Q: What are the target and the starting binder?

A: The target is glycosyltransferase 8 domain-containing protein 2, possibly just one domain of it: MNQMKDVHPLNFVRFYLPLLIHQHEKVIYLDDDVIVQGDIQELYDTTLALGHAAAFSDDCDLPSAQDNNRIVGLQNTYMGYLDYRKKTIKDLGISPSTCSFNPGVIVANMTEWKHQRITKQLEKWMQKNVEENLYSSSLGGGVATSPMLIVFHGKYSTINPLWHIRHLGK

The starting binder is a nanobody: QVQLVETGGGLVQPGGSLRLSCTASGFTVGDIPMTWYRQAPGKQRELVAVILGSSNIANYTDSVRGRFTISRDNTKNMVYLQMNSLKPEDTAVYYCNVLLLNSWGQGTQVTVSS

Co-folded model of the target and the binder:
Amino acid sequence: MNQMKDVHPLNFVRFYLPLLIHQHEKVIYLDDDVIVQGDIQELYDTTLALGHAAAFSDDCDLPSAQDNNRIVGLQNTYMGYLDYRKKTIKDLGISPSTCSFNPGVIVANMTEWKHQRITKQLEKWMQKNVEENLYSSSLGGGVATSPMLIVFHGKYSTINPLWHIRHLGK
Amino acid sequence: QVQLVETGGGLVQPGGSLRLSCTASGFTVGDIPMTWYRQAPGKQRELVAVILGSSNIANYTDSVRGRFTISRDNTKNMVYLQMNSLKPEDTAVYYCNVLLLNSWGQGTQVTVSS
């Protein structure tokens, strides 16, 4: 039996953006529970640094980081999503206290995404999780979040925190 | 042009088995998630199974888990759905598809009847 919960195709659409959207070099992805209250052109205009295939919001810079769980800290860090008892996770060399980012809002450069083979890297980490059970079960971060955190670590641009506050705060 | 052709349906008694095949052309099956959907009379089309791109990770809707197996053969550019322990509620037209493609083939009819 497959052990991956939440492997519904919609959970992984963001992994395959370049295969689904051919005609655009820059794409915005939003989870279905995101509320846009501002001018989405401002989000679209987010600058991606050279070599970055995507921009995300850091979880530590968001108003939601002041929620009931922010003081605990684990939900905003890689330790909240990855099982640091596993050698494969420790070997990444990523501090467990590293601030996570929100893969529910993405500004993506499709050309750079394809050039870096991001989709293949994401599938590799999903496969490794099936084999090794690498994600933290206590916080249950979606199976899409943990591969994103691994693949994009140190290689993503930041969405303007002021936009996020104005537009994603409901 | 992307084309998907489903075969292997038929009439079968409860408890029986069928193997559905999906022949793909216009793209490589191993590059993107492939899916099986089904549509029973009077119902909306529902997801049955998914197999991810190069990882071969598969998942299933709860009503078929443990009875159905999705697989693929990249050398033949084909996807399969092995259906075991079939029940009358599995009666439907079955469609394969590429992740979120809005173009559908004819499907293949599966009828489970005593």

Numbering is sequential along each chain. Every structure and outcome here is computed, and none rests on a binding measurement.

Q: What does the site look like?

A: It is mostly helical. One stretch of the target presents Met4, Val7, Pro9, Phe12, Val13, Tyr16 and Leu19, and another presents Lys120, Glu123, Met126, Gln127 and Val130. The starting nanobody has no reliable placement on the target. It is the first incumbent, the best design so far, against which each mutant is judged.

Q: What does V50I do in CDR2?

A: It is predicted to be harmless, with no gain, so the incumbent stays. Isoleucine adds one carbon, and the binder's placement remains uncertain.

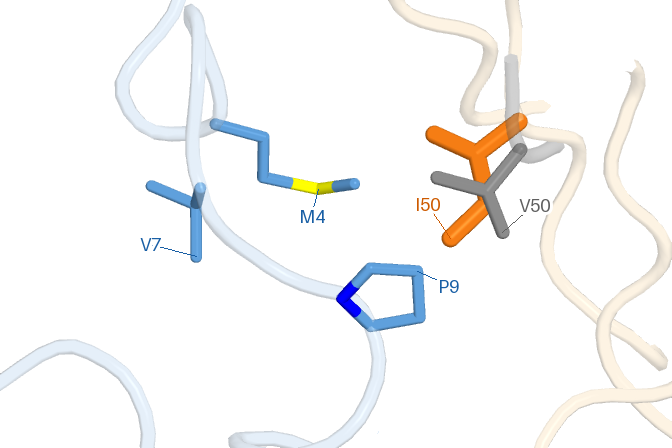
V50I is shown with target Met4, Val7 and Pro9, with the old side chain gray, the new one orange and target residues blue. Each close-up shows one of several predicted models, with close polar atoms joined by dashes; the text goes by what most predictions agree on, which may be fewer bonds.

Q: And P33L, in CDR1?

A: This mutation is predicted to be harmful. Leucine removes proline's backbone constraint, but neither design docks reliably, so contacts cannot explain the result.

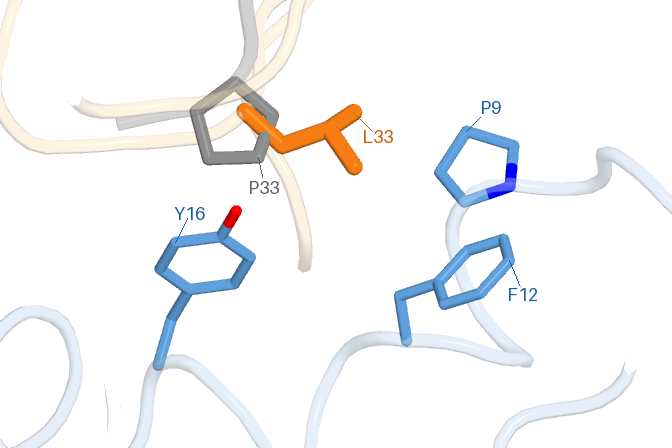
P33L is shown with target Pro9, Phe12 and Tyr16.

Q: What about P33D+T35I?

A: The pair is predicted to be harmful. CDR1 gains a charge and loses a hydroxyl, but there is no dependable pose to interpret.

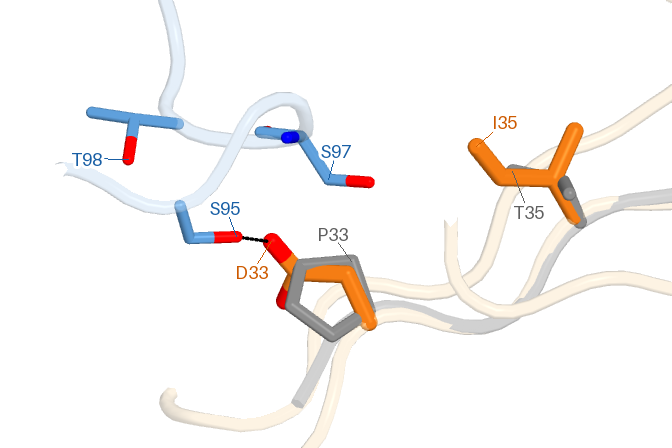
P33D+T35I appears with target Ser95, Ser97 and Thr98, the old binder overlaid on the new pose.

Q: How does N59F fare in CDR2?

A: It is predicted to be helpful, and this mutant becomes the incumbent. The binder now has a defined pose, with its Phe59 against target Met4, Val7, Met126 and Val130. An aromatic ring probably suits this nonpolar cluster better than asparagine's polar amide, and it bridges both stretches of the site.

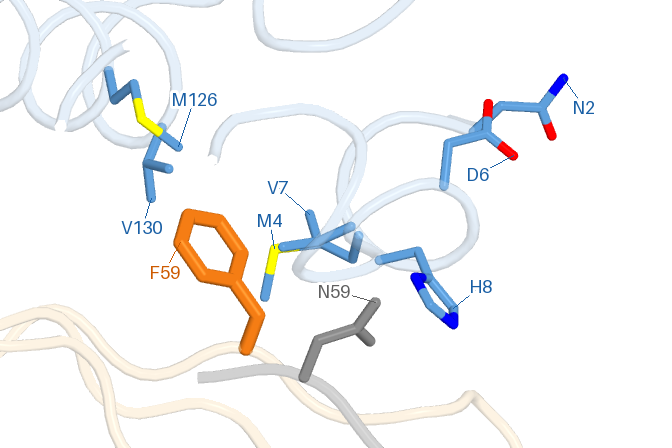
N59F is shown with target residues including Met4, Val7, Met126 and Val130.

Q: With Phe59 in place, what does P33W do?

A: It is predicted to be very harmful. Binder Pro33 rests against target Phe12 and Tyr16, and with tryptophan the pose becomes uncertain. The indole may be too bulky there.

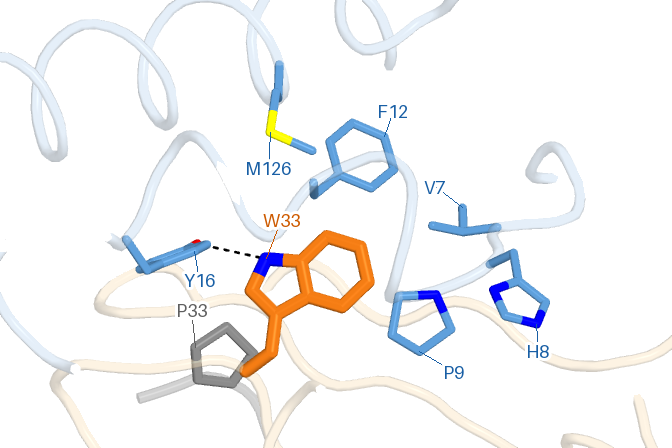
P33W is shown with target residues including Pro9, Phe12 and Tyr16.

Q: And L52I, in CDR2?

A: The swap is predicted to be harmful. Binder Leu52 touches target Phe12 and Met126, whereas the mutant has no clear placement. Isoleucine is the same size but branches nearer the backbone, so shape may matter here.

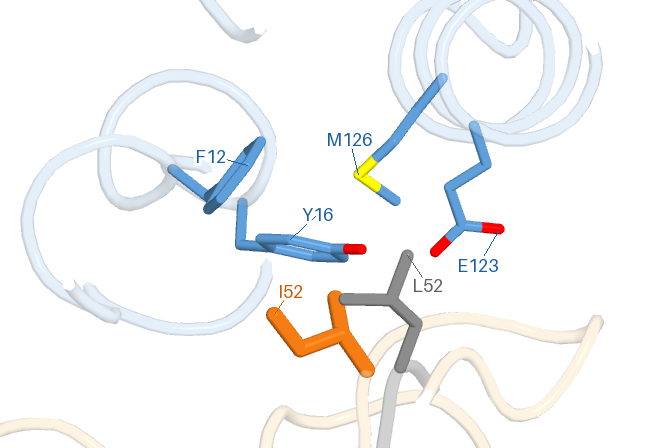
L52I appears with target Phe12, Tyr16, Glu123 and Met126.

Q: What happens with S54G+F59Y?

A: Together they are predicted to be harmful, and the pose is no longer reliable. Binder Ser54 hydrogen-bonds to target Glu123 through both backbone and side chain. Glycine removes its hydroxyl, while tyrosine brings one to Phe59's nonpolar surroundings. Either could be responsible.

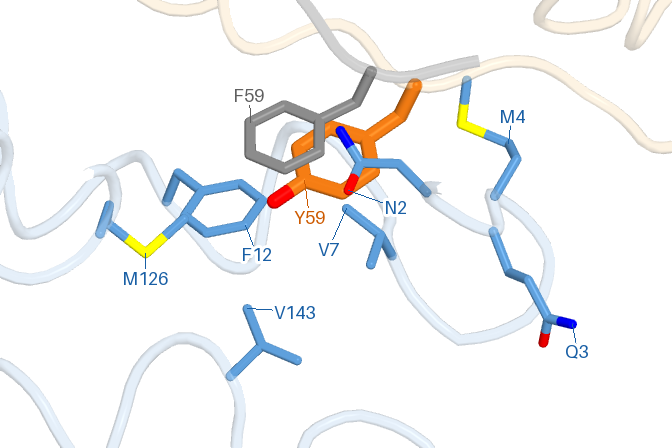
F59Y is shown with target residues including Met4, Val7, Phe12 and Met126.

Q: What about L100S, in CDR3?

A: It is predicted to be harmless, though no better, and is not kept. Binder Leu100 leans on target Val13, while serine finds no steady partner, and binder Pro33 also loses target Phe12. These contacts seem dispensable in this design.

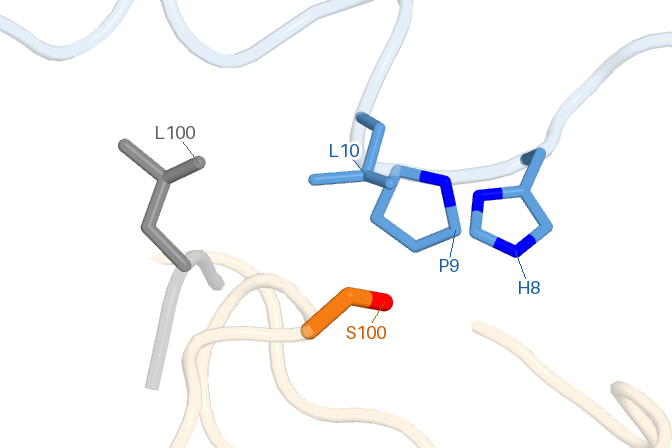
L100S appears with target His8, Pro9 and Leu10, the old binder overlaid on the new pose.

Q: How does P33T+S54N do?

A: This combination is predicted to be very harmful, leaving no trustworthy pose. It alters both binder Pro33's packing against target Phe12 and Tyr16 and binder Ser54's bonding to target Glu123, so the damage cannot be assigned to either.

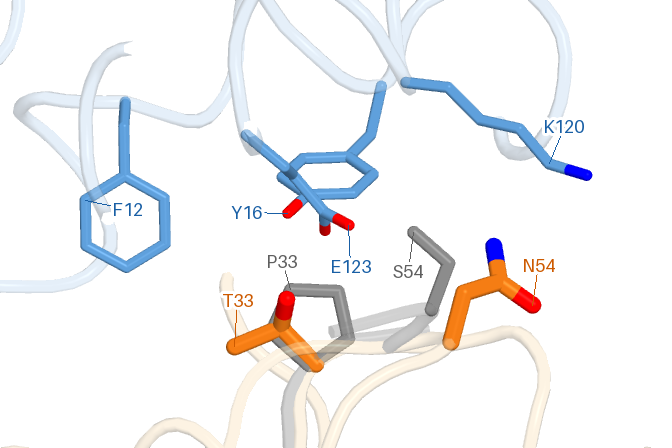
P33T+S54N is overlaid on the earlier design's pose, with target Phe12, Tyr16, Lys120 and Glu123.

Q: And D31M+L100Y?

A: It too is predicted to be very harmful. Binder Asp31, in CDR1, only grazes target Tyr16 and Leu19, and binder Leu100 meets target Val13. The mutant cannot be placed reliably, and those modest contacts do not explain so large a loss.

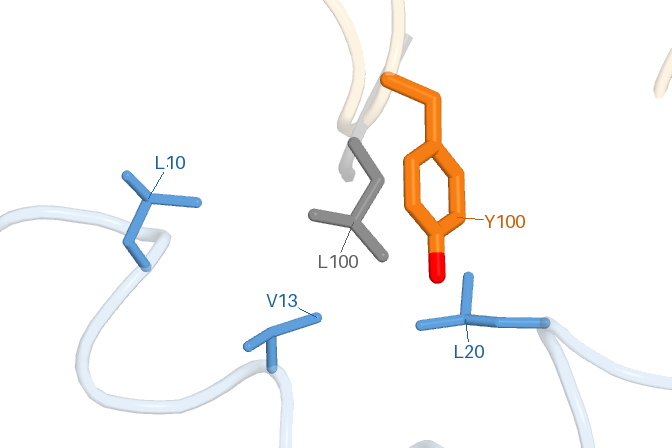
L100Y is shown with target Leu10, Val13 and Leu20.

Q: What does V50L do?

A: It is predicted to be harmless, and the incumbent stands. Either side chain reaches target Pro9, although in the mutant binder Pro33 and Leu52 lose target Phe12. As with isoleucine, the extra carbon brings no evident benefit.

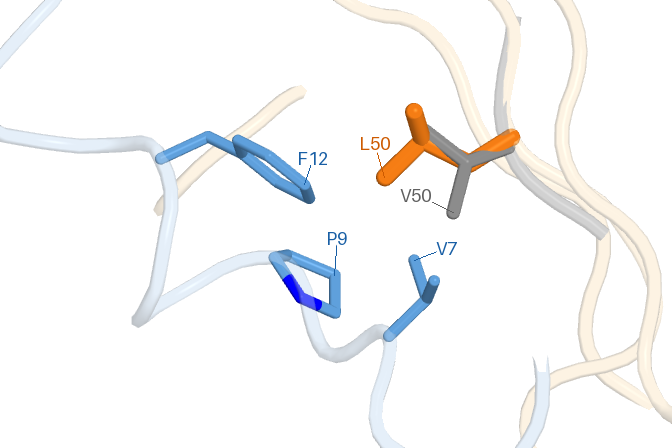
V50L appears with target Val7, Pro9 and Phe12.

Q: What about S55V+I57V, in CDR2?

A: The pair is predicted to be helpful, and both mutations join N59F in the incumbent. Binder Ser55 only brushes target Glu123 and Gln127, whereas Val55 packs against them, plausibly along the carbon portions of these polar side chains. Binder Val57 keeps isoleucine's contact with Gln127. Meanwhile binder Pro33 loses target Phe12, and binder Leu99 loses target Val13. The new packing may outweigh these losses, but neither mutation is tested alone.

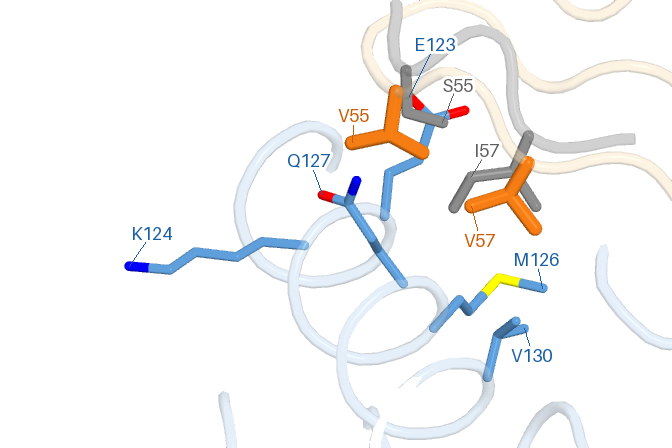
S55V+I57V is shown with target Glu123, Lys124, Met126, Gln127 and Val130.

Q: How does S54R fare?

A: It is predicted to be harmful. Arginine still touches target Glu123, but serine's hydrogen bonds disappear, as does binder Leu52's contact with that glutamate. An opposite charge apparently cannot replace a small, well-placed donor.

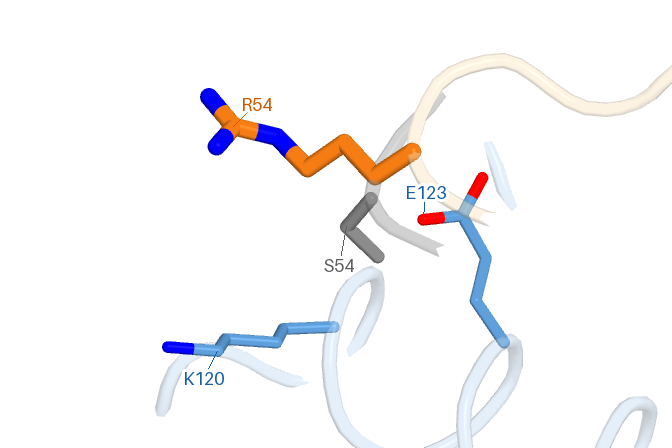
S54R appears with target Lys120 and Glu123.

Q: What does P33L do in the present incumbent?

A: Here it is predicted to be very helpful, and it is carried forward. Binder Pro33 reaches only target Tyr16, while Leu33 lies against Pro9, Phe12 and Tyr16, a set of rings well suited to an aliphatic side chain. Binder Ile32 also gains target Tyr16, binder Thr35 gains target Pro9, and framework Leu47 gains target Met4, though binder Leu52 loses target Glu123. The same mutation is harmful in the starting design, so leucine probably pays off only once the CDR2 changes establish the pose.

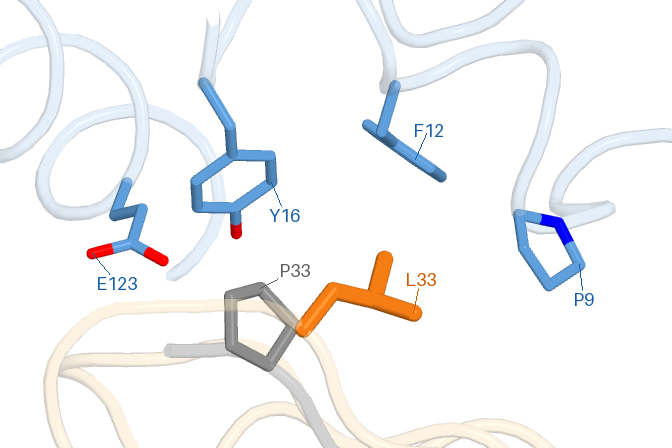
P33L is shown with target Pro9, Phe12, Tyr16 and Glu123.

Q: And I32V+L33P?

A: These mutations are predicted to be harmful, and the pose shifts. Binder Ile32 sits against target Tyr16 and Leu19, but the shorter valine only skims Leu19. Binder Pro33 meets Tyr16 and Leu19, giving up target Pro9 and Phe12. Binder Thr35 also loses Pro9, and binder Gly53 loses its hydrogen bond to Tyr16, although binder Leu52 regains target Glu123. Looser CDR1 packing is a likely cause.

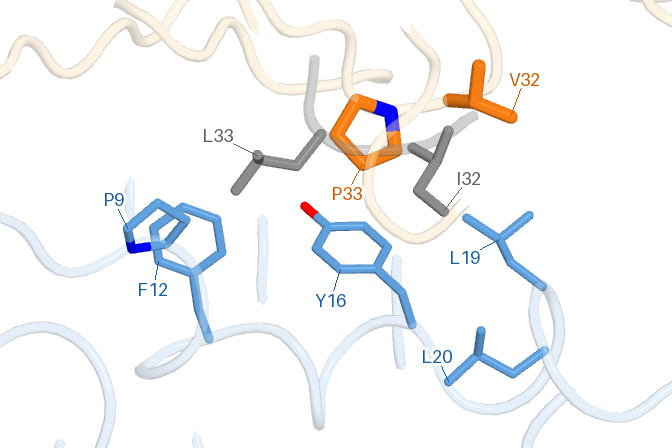
I32V+L33P appears with target Pro9, Phe12, Tyr16, Leu19 and Leu20.

Q: What happens with G53F+S54G?

A: The pair is predicted to be very harmful, with no dependable pose. Binder Gly53 makes backbone hydrogen bonds to target Tyr16 and Glu123, while binder Ser54 bonds to Glu123 and touches target Lys120. A bulky ring, a missing hydroxyl or both could disrupt this network.

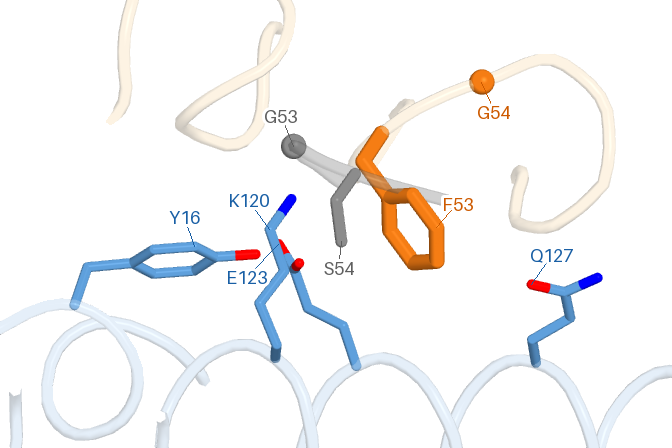
G53F+S54G is shown with target Tyr16, Lys120, Glu123 and Gln127.

Q: What about L33V+S54V?

A: This mutant's changes are predicted to be very harmful, and its placement is uncertain. Valine may fall short of target Pro9, Phe12 and Tyr16, which binder Leu33 reaches, and at position 54 it has no hydroxyl for target Glu123. The two effects cannot be separated.

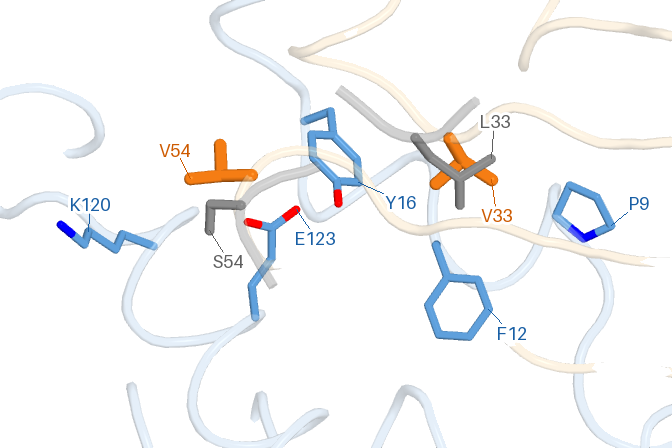
L33V+S54V appears with target Pro9, Phe12, Tyr16, Lys120 and Glu123.

Q: Which design is best overall?

A: The one carrying P33L+S55V+I57V+N59F, which has a confidently modelled interface and is predicted to be far better than the start: QVQLVETGGGLVQPGGSLRLSCTASGFTVGDILMTWYRQAPGKQRELVAVILGSVNVAFYTDSVRGRFTISRDNTKNMVYLQMNSLKPEDTAVYYCNVLLLNSWGQGTQVTVSS

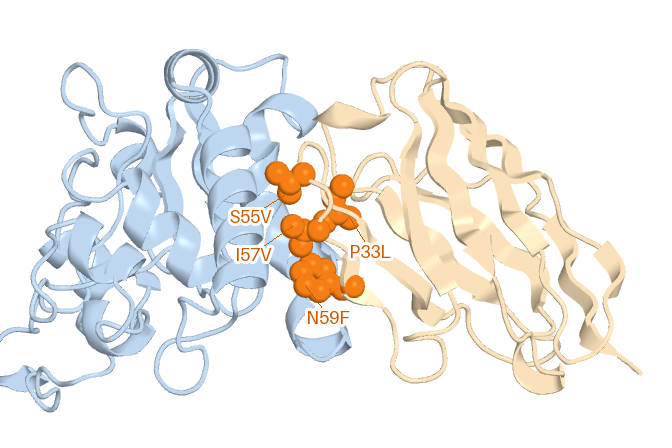
The final complex shows the target in pale blue and the binder in pale orange, with side chains that differ from the start as orange spheres.

Q: What does this target want from a binder?

A: The predictions favor hydrophobic packing around a small polar core. Binder Phe59 covers target Val7 and Met126. With the CDR2 changes in place, binder Leu33 fits against target Pro9, Phe12 and Tyr16, with binder Ile32 alongside. Binder Gly53 and Ser54 supply hydrogen bonds to target Glu123, and binder Val55 and Val57, favored as a pair, pack around target Gln127. Binder position 50 tolerates slightly larger aliphatic residues, and position 100 tolerates serine.

The predictions disfavor tryptophan at binder position 33 and isoleucine at 52. Every mutant that replaces Ser54 also fares worse, although only arginine is tested alone, so they favor keeping that small hydrogen-bond donor beside the target's glutamate.